Student: The target is a nuclear transport factor 2 family protein from Ralstonia.

Target sequence: MPKNNKVVPTAEYNAVIAVAQKYVDGLRSGSVEGVAEAFHKDAVMYGFTNGKLLGGSIRNLFDFVKQNGKAPDITTRLDVLAITPTTAVVRVDMEKDAIGADYNDYLTLIKIDGNWKVIAKVYHQFEG

Starting minibinder: SSPQEEKDIAELRVEFEELAKLLSPKNRAKMKGKYDGGARDSLHLLAKLVSVMKRVIKAEAAQ

Predicted complex (target, then binder):
Amino acid sequence: MPKNNKVVPTAEYNAVIAVAQKYVDGLRSGSVEGVAEAFHKDAVMYGFTNGKLLGGSIRNLFDFVKQNGKAPDITTRLDVLAITPTTAVVRVDMEKDAIGADYNDYLTLIKIDGNWKVIAKVYHQFEG
Amino acid sequence: SSPQEEKDIAELRVEFEELAKLLSPKNRAKMKGKYDGGARDSLHLLAKLVSVMKRVIKAEAAQ
Repeated sequence: MPKNNKVVPTAEYNAVIAVAQKYVDGLRSGSVEGVAEAFHKDAVMYGFTNGKLLGGSIRNLFDFVKQNGKAPDITTRLDVLAITPTTAVVRVDMEKDAIGADYNDYLTLIKIDGNWKVIAKVYHQFEG
Repeated sequence: SSPQEEKDIAELRVEFEELAKLLSPKNRAKMKGKYDGGARDSLHLLAKLVSVMKRVIKAEAAQ
């Protein structure tokens, strides 16, 4: 029996990156609907801002986008840090979001019914 | 909301008031609009608003 097959093809890397890019594009345009498309409905988001742990439902991100609008100057680098047939971790190195802040996001993704979705966002906000 | 969340919101409201004094009148009015428009009652939005105020104060000081 052949046992030394490539487990995760390039197309899966591309699919995972495409979901992370959809999140970034939604931030750039200030589109709550666009951002929400990248996330599982039960996703969570945690990170520190000014020494305060902010956590809970991904709806906090949607509320943030609604309040703060577009990020026309957002610049990002996306790196797949880990991938299996059903799980992935993507680092989003982000500069100049809607409030002018810089971040490193770690997005944990899961593949459900053939579709990759972010299930957790854990981020570090830089102070400048 | 939890007792810890209420404490964090109260602390951030104090910080909002102190930072607002350091902003130009135009930017103060803009930040007050966000605050009164919902951020004062949301831990997430208020923390982010305070974060943006600090960056704006720094930028104004550099002008």

Every structure and binding outcome here comes from a model, not from a measurement.

The first round is H44F. Binder H44, in the third helix, rests against target L54 and N60. How is it categorised: affinity-enhancing, affinity-reducing or affinity-neutral?

Tutor: Strongly affinity-reducing, by prediction, so the starting design remains the incumbent. The model cannot place the variant with confidence. Phenylalanine is larger than histidine and lacks its polar nitrogens, but the contacts do not show why that matters here.

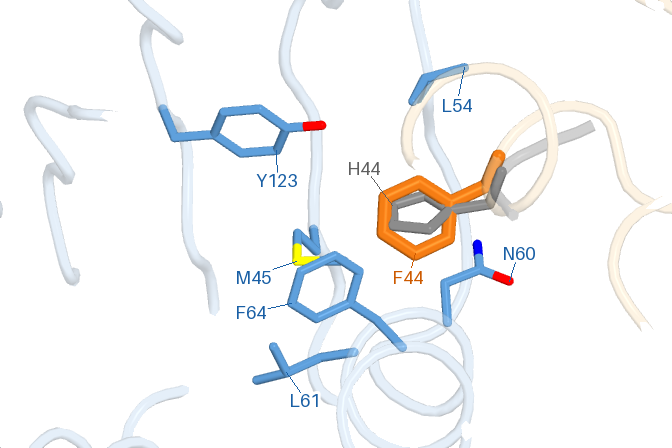
H44F laid onto the earlier pose near target M45, L54, N60 and F64, with the old side chain gray, the new one orange and target residues blue. Dashes in these pictures mark polar contacts in a single prediction; the text counts only contacts that most of the models share.

Student: Next come K34L, S42Y and V52H. Binder K34, in the second helix, hydrogen-bonds to target N68; S42, in a loop, has no consistent partner; and V52, in the third helix, touches target I99. Do they favour binding or disfavour it?

Tutor: They greatly favour it in the model, and all three carry forward. L34 lies against target Q67, Y42 packs and hydrogen-bonds with target N60 and D63, and H52 still touches I99. Elsewhere, binder E15 gains a hydrogen bond to target N50, while binder K48 loses one to target Q125. The tyrosine's longer reach plausibly helps, though the mutations share the credit.

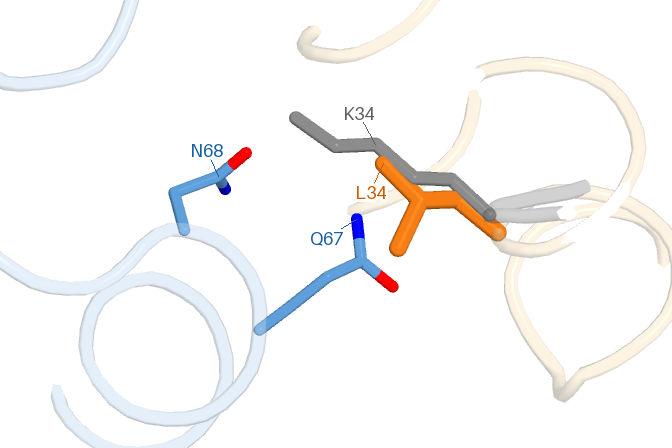
K34L beside target Q67 and N68.

Student: Now D8Q, K48T and R55Y. In the first helix, D8 forms a salt bridge with target K52. In the third, K48 hydrogen-bonds to target T49 and Y103 and packs against T49, F64 and I99, while R55 lies on target G100 and A101 and bonds to the F126 backbone. Weaker or stronger?

Tutor: Much weaker, the model predicts. Q8 still touches target K52 but has no charge for a salt bridge, and the short T48 keeps only target F64. Y55 retains the arginine's partners and adds target G128. The losses at 8 and 48 probably outweigh that gain.

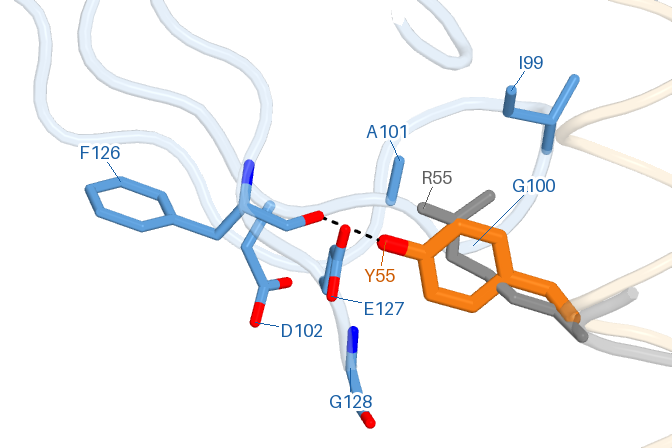
R55Y among target I99, G100, A101, F126 and G128.

Student: Take H44F on the present incumbent, where H44 still rests against target L54 and N60. Which category?

Tutor: Affinity-enhancing, as computed, and F44 joins the incumbent. It keeps both partners and adds target M45 and F64, greasy side chains that suit a nonpolar ring. Binder K48 also regains its bond to target Q125, and binder R55 moves its backbone bond from target F126 to I99. This same mutation fares badly in round one, so its value depends on context. Perhaps the intervening mutations steady the binder enough to seat the ring.

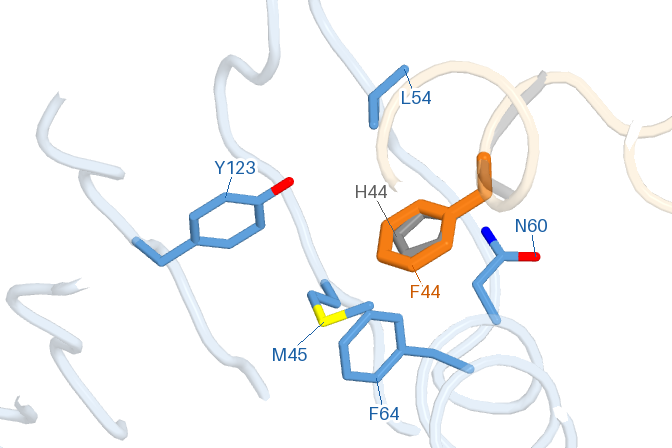
H44F with target M45, L54, N60, F64 and Y123.

Student: What about L34Y, K48R and V50A? L34 touches target Q67, K48 hydrogen-bonds to target T49, Y103 and Q125, and V50, also in the third helix, just grazes target N50. Is binding favoured?

Tutor: It is predicted to be heavily disfavoured, and no reliable complex emerges. Arginine keeps the positive charge, but its broad, flat tip may not fit where lysine's compact amine does. Either of the other mutations could also be responsible.

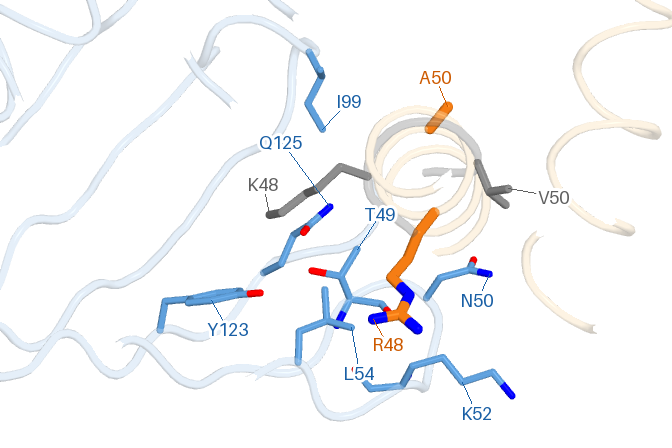
K48R and V50A overlaid on the earlier pose, near target T49, N50, I99 and Q125.

Student: Binder E15, in the first helix, hydrogen-bonds to target N50. Weaker or stronger with E15D?

Tutor: Far weaker in the prediction, with the binder's position left uncertain. Aspartate has the same charge on a side chain one carbon shorter, so it may simply fall short of target N50.

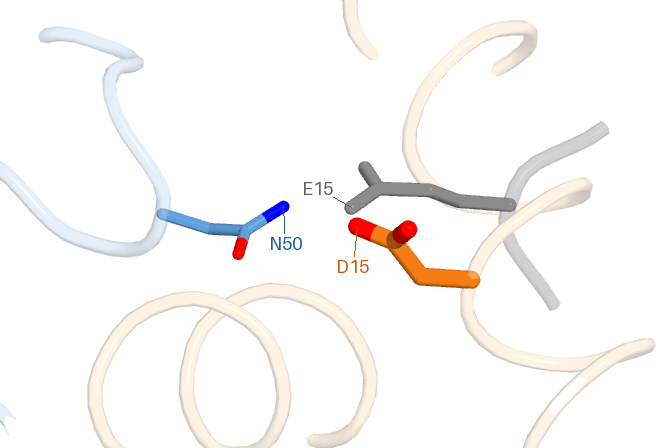
E15D set on the earlier pose beside target N50.

Student: S51G, H52F and R55F all sit in the third helix. S51 hydrogen-bonds to target Q125, H52 touches target I99, and R55 lies along target I99, G100 and A101, bonding to the I99 backbone. How would you categorise the set?

Tutor: As sharply affinity-reducing in the model, which finds no convincing placement. The side chains that make both hydrogen bonds are gone, and glycine tends to loosen a helix. Any of these could contribute.

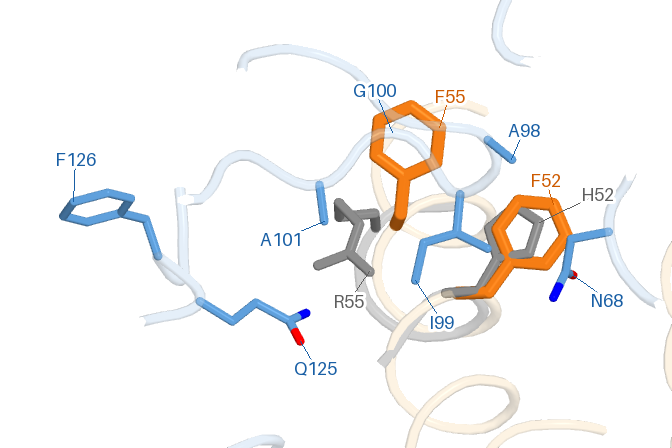
R55F and H52F near target N68, I99, G100, A101 and F126.

Student: Then L43V, H52N and K58E, in the same helix. L43 packs against target L54, H52 against target I99, and K58 hydrogen-bonds to the backbone of target G128. Do these favour binding or disfavour it?

Tutor: They are expected to disfavour it considerably. N52 still meets target I99, but the shorter V43 hardly reaches target L54, and E58 has no lasting partner. G128 ends the target chain, where a positive donor should suit better than an acid. The individual costs cannot be separated.

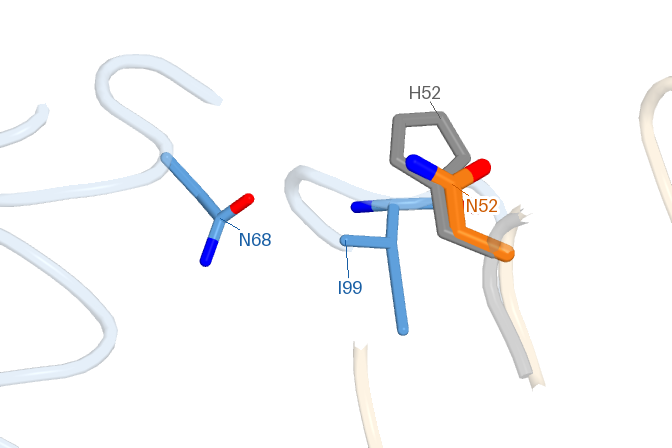
H52N with target N68 and I99.

Student: And H52R alone, replacing the histidine that touches target I99: weaker or stronger?

Tutor: Neither; predicted binding is about the same, and the incumbent keeps H52. R52 stays on target I99 and adds a hydrogen bond to target N68, while binder R55 stops packing against I99. The gain and loss may cancel.

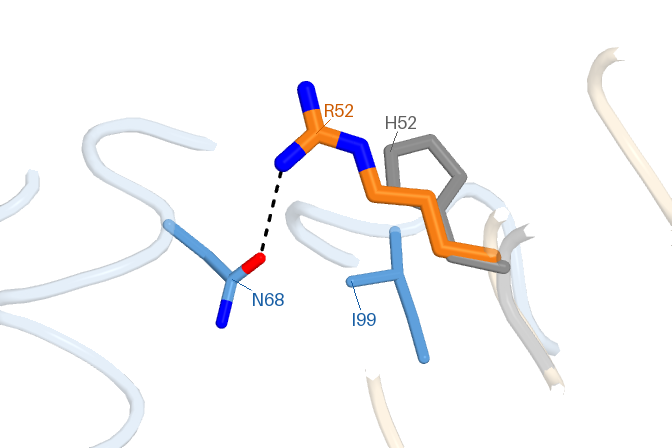
H52R with target N68 and I99.

Student: D8S replaces the aspartate that forms a salt bridge with target K52. Enhancing, reducing or neutral?

Tutor: Markedly affinity-reducing, says the model, and it offers no trustworthy arrangement. Neutral serine cannot form a salt bridge. Together with the poor showing of the set containing D8Q, this suggests that target K52 needs a negative partner here.

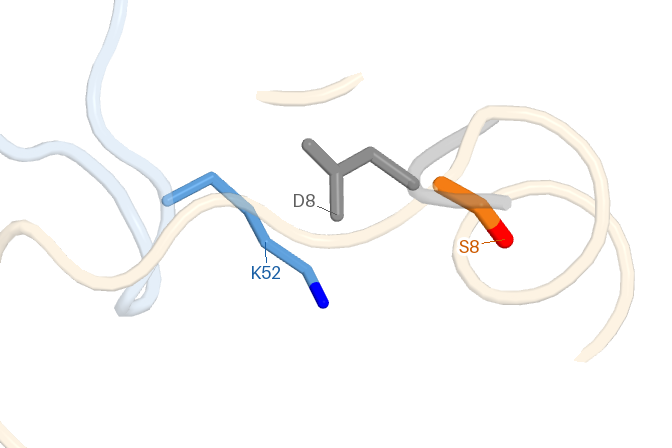
D8S laid onto the earlier pose beside target K52.

Student: Binder F44 nestles among target M45, L54, N60 and F64. Does F44L favour binding?

Tutor: It strongly disfavours it in the prediction, leaving the docking unresolved. Leucine is nonpolar too, so greasiness alone seems insufficient. In this background, the site probably needs the size and flat face of a ring.

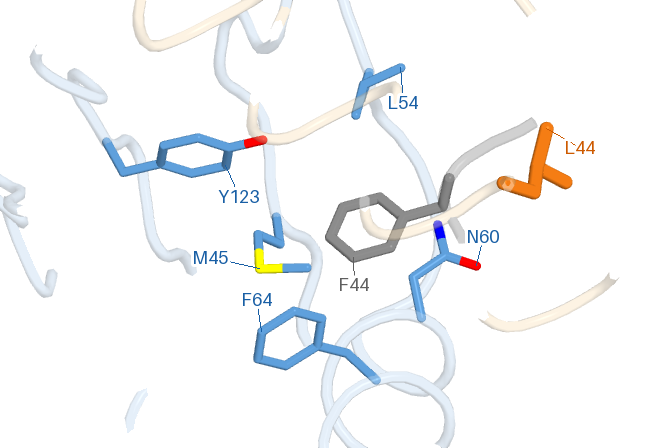
F44L overlaid on the earlier pose amid target M45, L54, N60, F64 and Y123.

Student: Y42, in the binder's loop, hydrogen-bonds to target N60 and D63 and leans on D63. Weaker or stronger with Y42E?

Tutor: Weaker, as modelled. E42 holds no stable contact with the target. It lacks tyrosine's ring and hydroxyl donor, and target D63 probably repels its negative charge. This supports a real contribution from Y42.

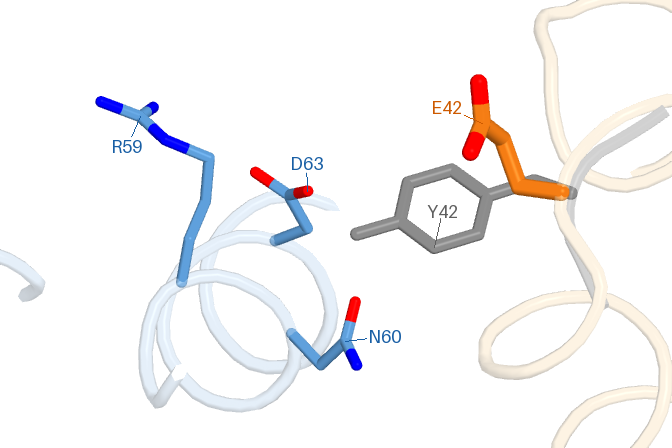
Y42E near target R59, N60 and D63.

Student: E15M replaces the glutamate that hydrogen-bonds to target N50. Which category does it fall into?

Tutor: Affinity-reducing, by a wide predicted margin, and the model cannot settle on a binding mode. Methionine has the length but is a poor hydrogen-bond partner, whereas aspartate has the chemistry without the length. The position appears to need both.

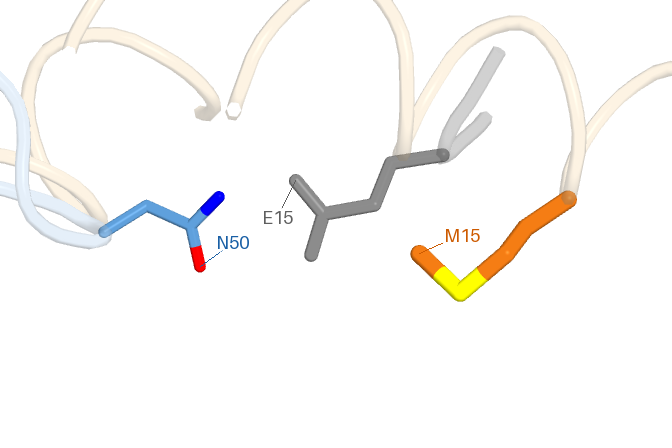
E15M set on the earlier pose beside target N50.

Student: Binder A47, in the third helix, sits against target T49 and L54. Does A47L favour binding or disfavour it?

Tutor: It severely disfavours computed binding, with no dependable fit. Alanine's lone methyl group already reaches the target, so there is probably no room for leucine without pushing the helix away.

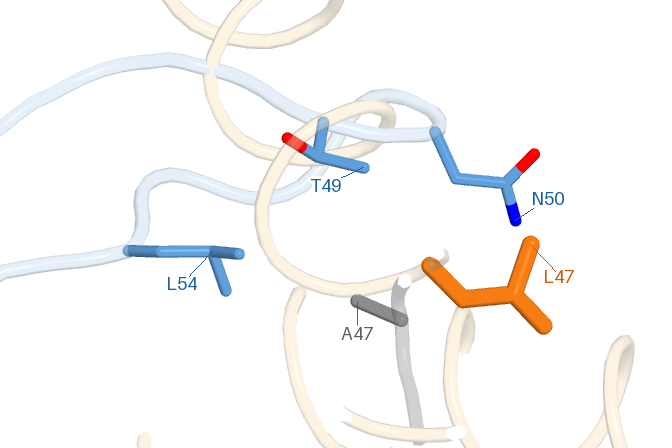
A47L laid onto the earlier pose near target T49, N50 and L54.

Student: Consider K48V, H52F and K54Y, all in the third helix. K48 hydrogen-bonds to target T49, Y103 and Q125, H52 touches target I99, and binder K54 hydrogen-bonds to target N50. Weaker or stronger?

Tutor: Much weaker by prediction, and the complex is poorly defined. Valine can make none of lysine's side-chain hydrogen bonds, which makes K48V a likely suspect, though the new rings may also cost something.

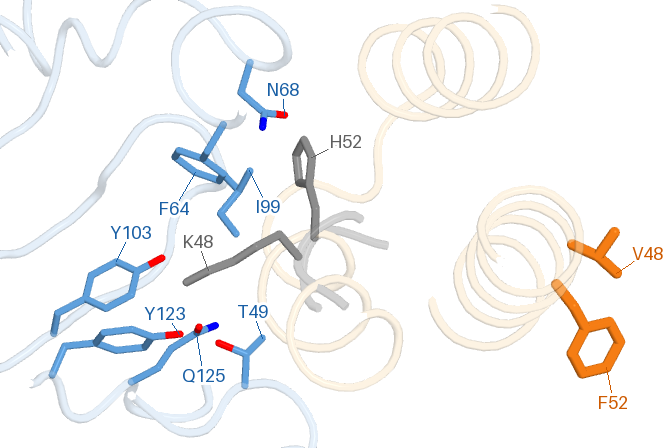
K48V and H52F overlaid on the earlier pose near target T49, F64, I99, Y103 and Q125.

Student: Binder L43 packs against target L54. How do you categorise L43M?

Tutor: Affinity-neutral in the model, so L43 stays. M43 lies against the same target leucine. A flexible nonpolar side chain with enough reach can apparently do the same job.

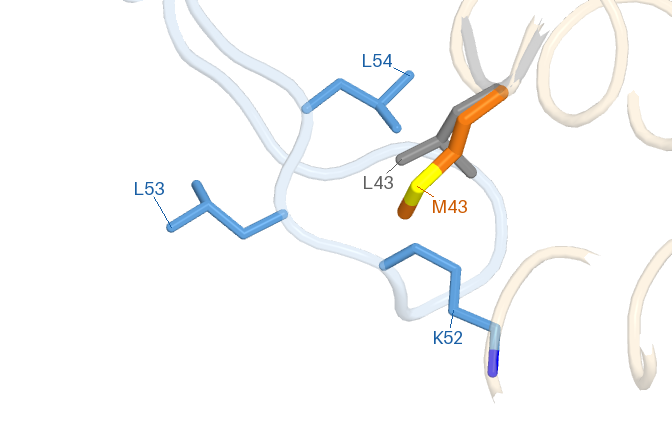
L43M beside target K52, L53 and L54.

Student: Binder S51 hydrogen-bonds to target Q125. Is S51I favourable for binding?

Tutor: It is predicted to be very unfavourable, and no pose is credible. Isoleucine removes the hydroxyl and adds branched bulk, so a lost bond, crowding or both could be at work. The set containing S51G also loses that hydroxyl and fares badly.

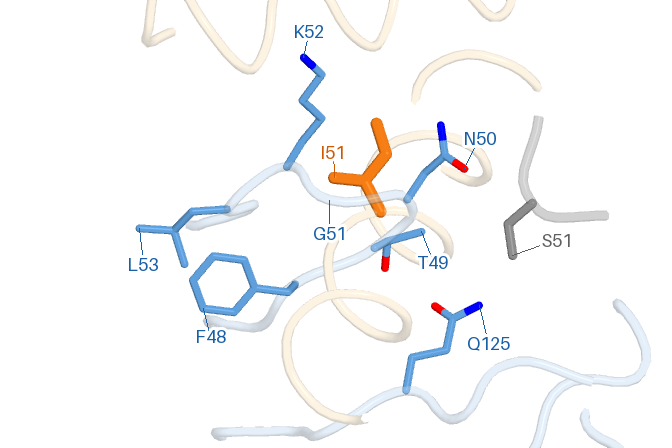
S51I set on the earlier pose near target T49, N50 and Q125.

Student: L45, in the binder's third helix, packs against target D63, F64 and Q67. Weaker or stronger with L45Y?

Tutor: Far weaker, according to the model, which is unsure where the binder sits. Leucine may fit snugly against this target helix, leaving too little space for a longer, rigid ring.

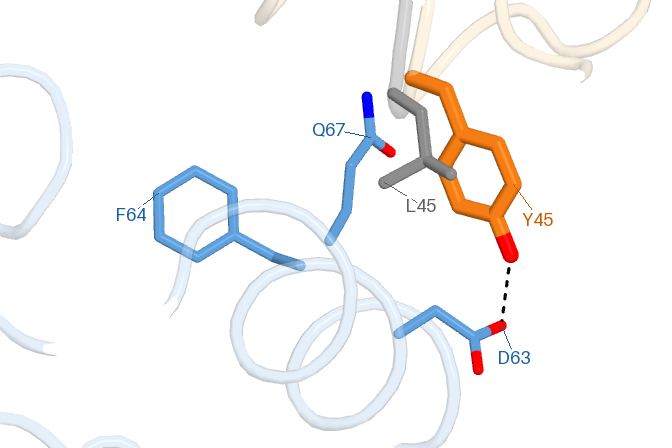
L45Y with target D63, F64 and Q67.

Student: Now E15R, K54E and R55Y. Binder E15 and K54 both hydrogen-bond to target N50, and R55 lies along target I99, G100 and A101, bonding to the I99 backbone. Enhancing, reducing or neutral?

Tutor: Affinity-reducing, in the prediction. R15 finds no regular partner, E54 only brushes target N50, and Y55 keeps just target G100. Binder L12 now touches N50, but binder K48 no longer packs against target T49 or I99. Swapping the charges around N50 fails to preserve its hydrogen bonds, which probably accounts for part of the loss.

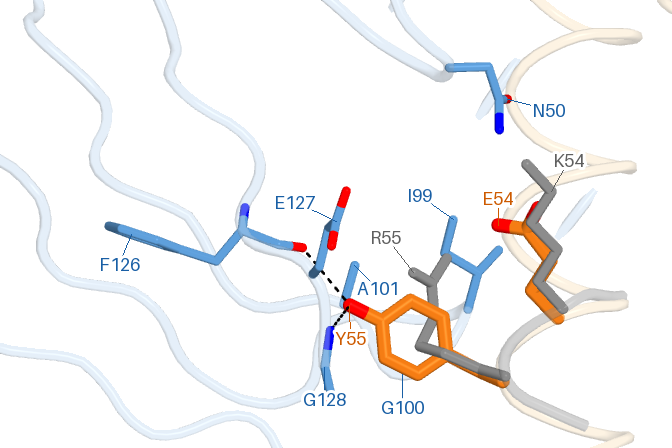
R55Y and K54E near target N50, I99, G100 and A101.

Student: Which design is best overall?

Tutor: The incumbent from round four, carrying K34L, S42Y, H44F and V52H. It is predicted to bind far better than the starting design, and its modelled interface is confident.

Final sequence: SSPQEEKDIAELRVEFEELAKLLSPKNRAKMKGLYDGGARDYLFLLAKLVSHMKRVIKAEAAQ

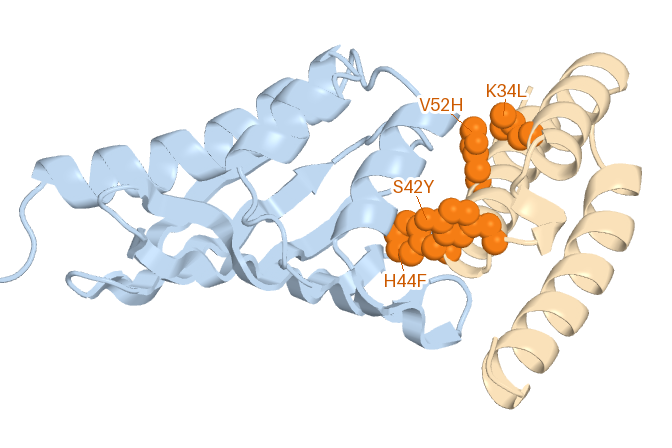
The final complex, with the target pale blue, the binder pale orange and side chains that differ from the start as orange spheres.

Student: So what does this target want from a binder?

Tutor: The predictions favour a closely fitted third helix. That means phenylalanine at binder position 44, against target M45, L54 and F64, provided the round-two mutations are present. It also means leucine at 45, a small alanine at 47, and leucine or methionine at 43.

Around that core, they favour well-matched polar partners: binder D8 and E11 for target K52, binder E15 and K54 for target N50, binder S51 for target Q125, and binder Y42 for target N60 and D63. Binder K48 reaches target T49, Y103 and Q125, while binder R55 and K58 bond to the target's backbone. The case for K48, K54, R55 and K58 rests on contacts and combined mutations, and for E11 on contacts alone. Position 52 accepts histidine or arginine.

The predictions argue against extra bulk at 45, 47 or 51, leucine at 44, an acid at 42, losing the charge at 8, and shortening the glutamate at 15 or making it nonpolar.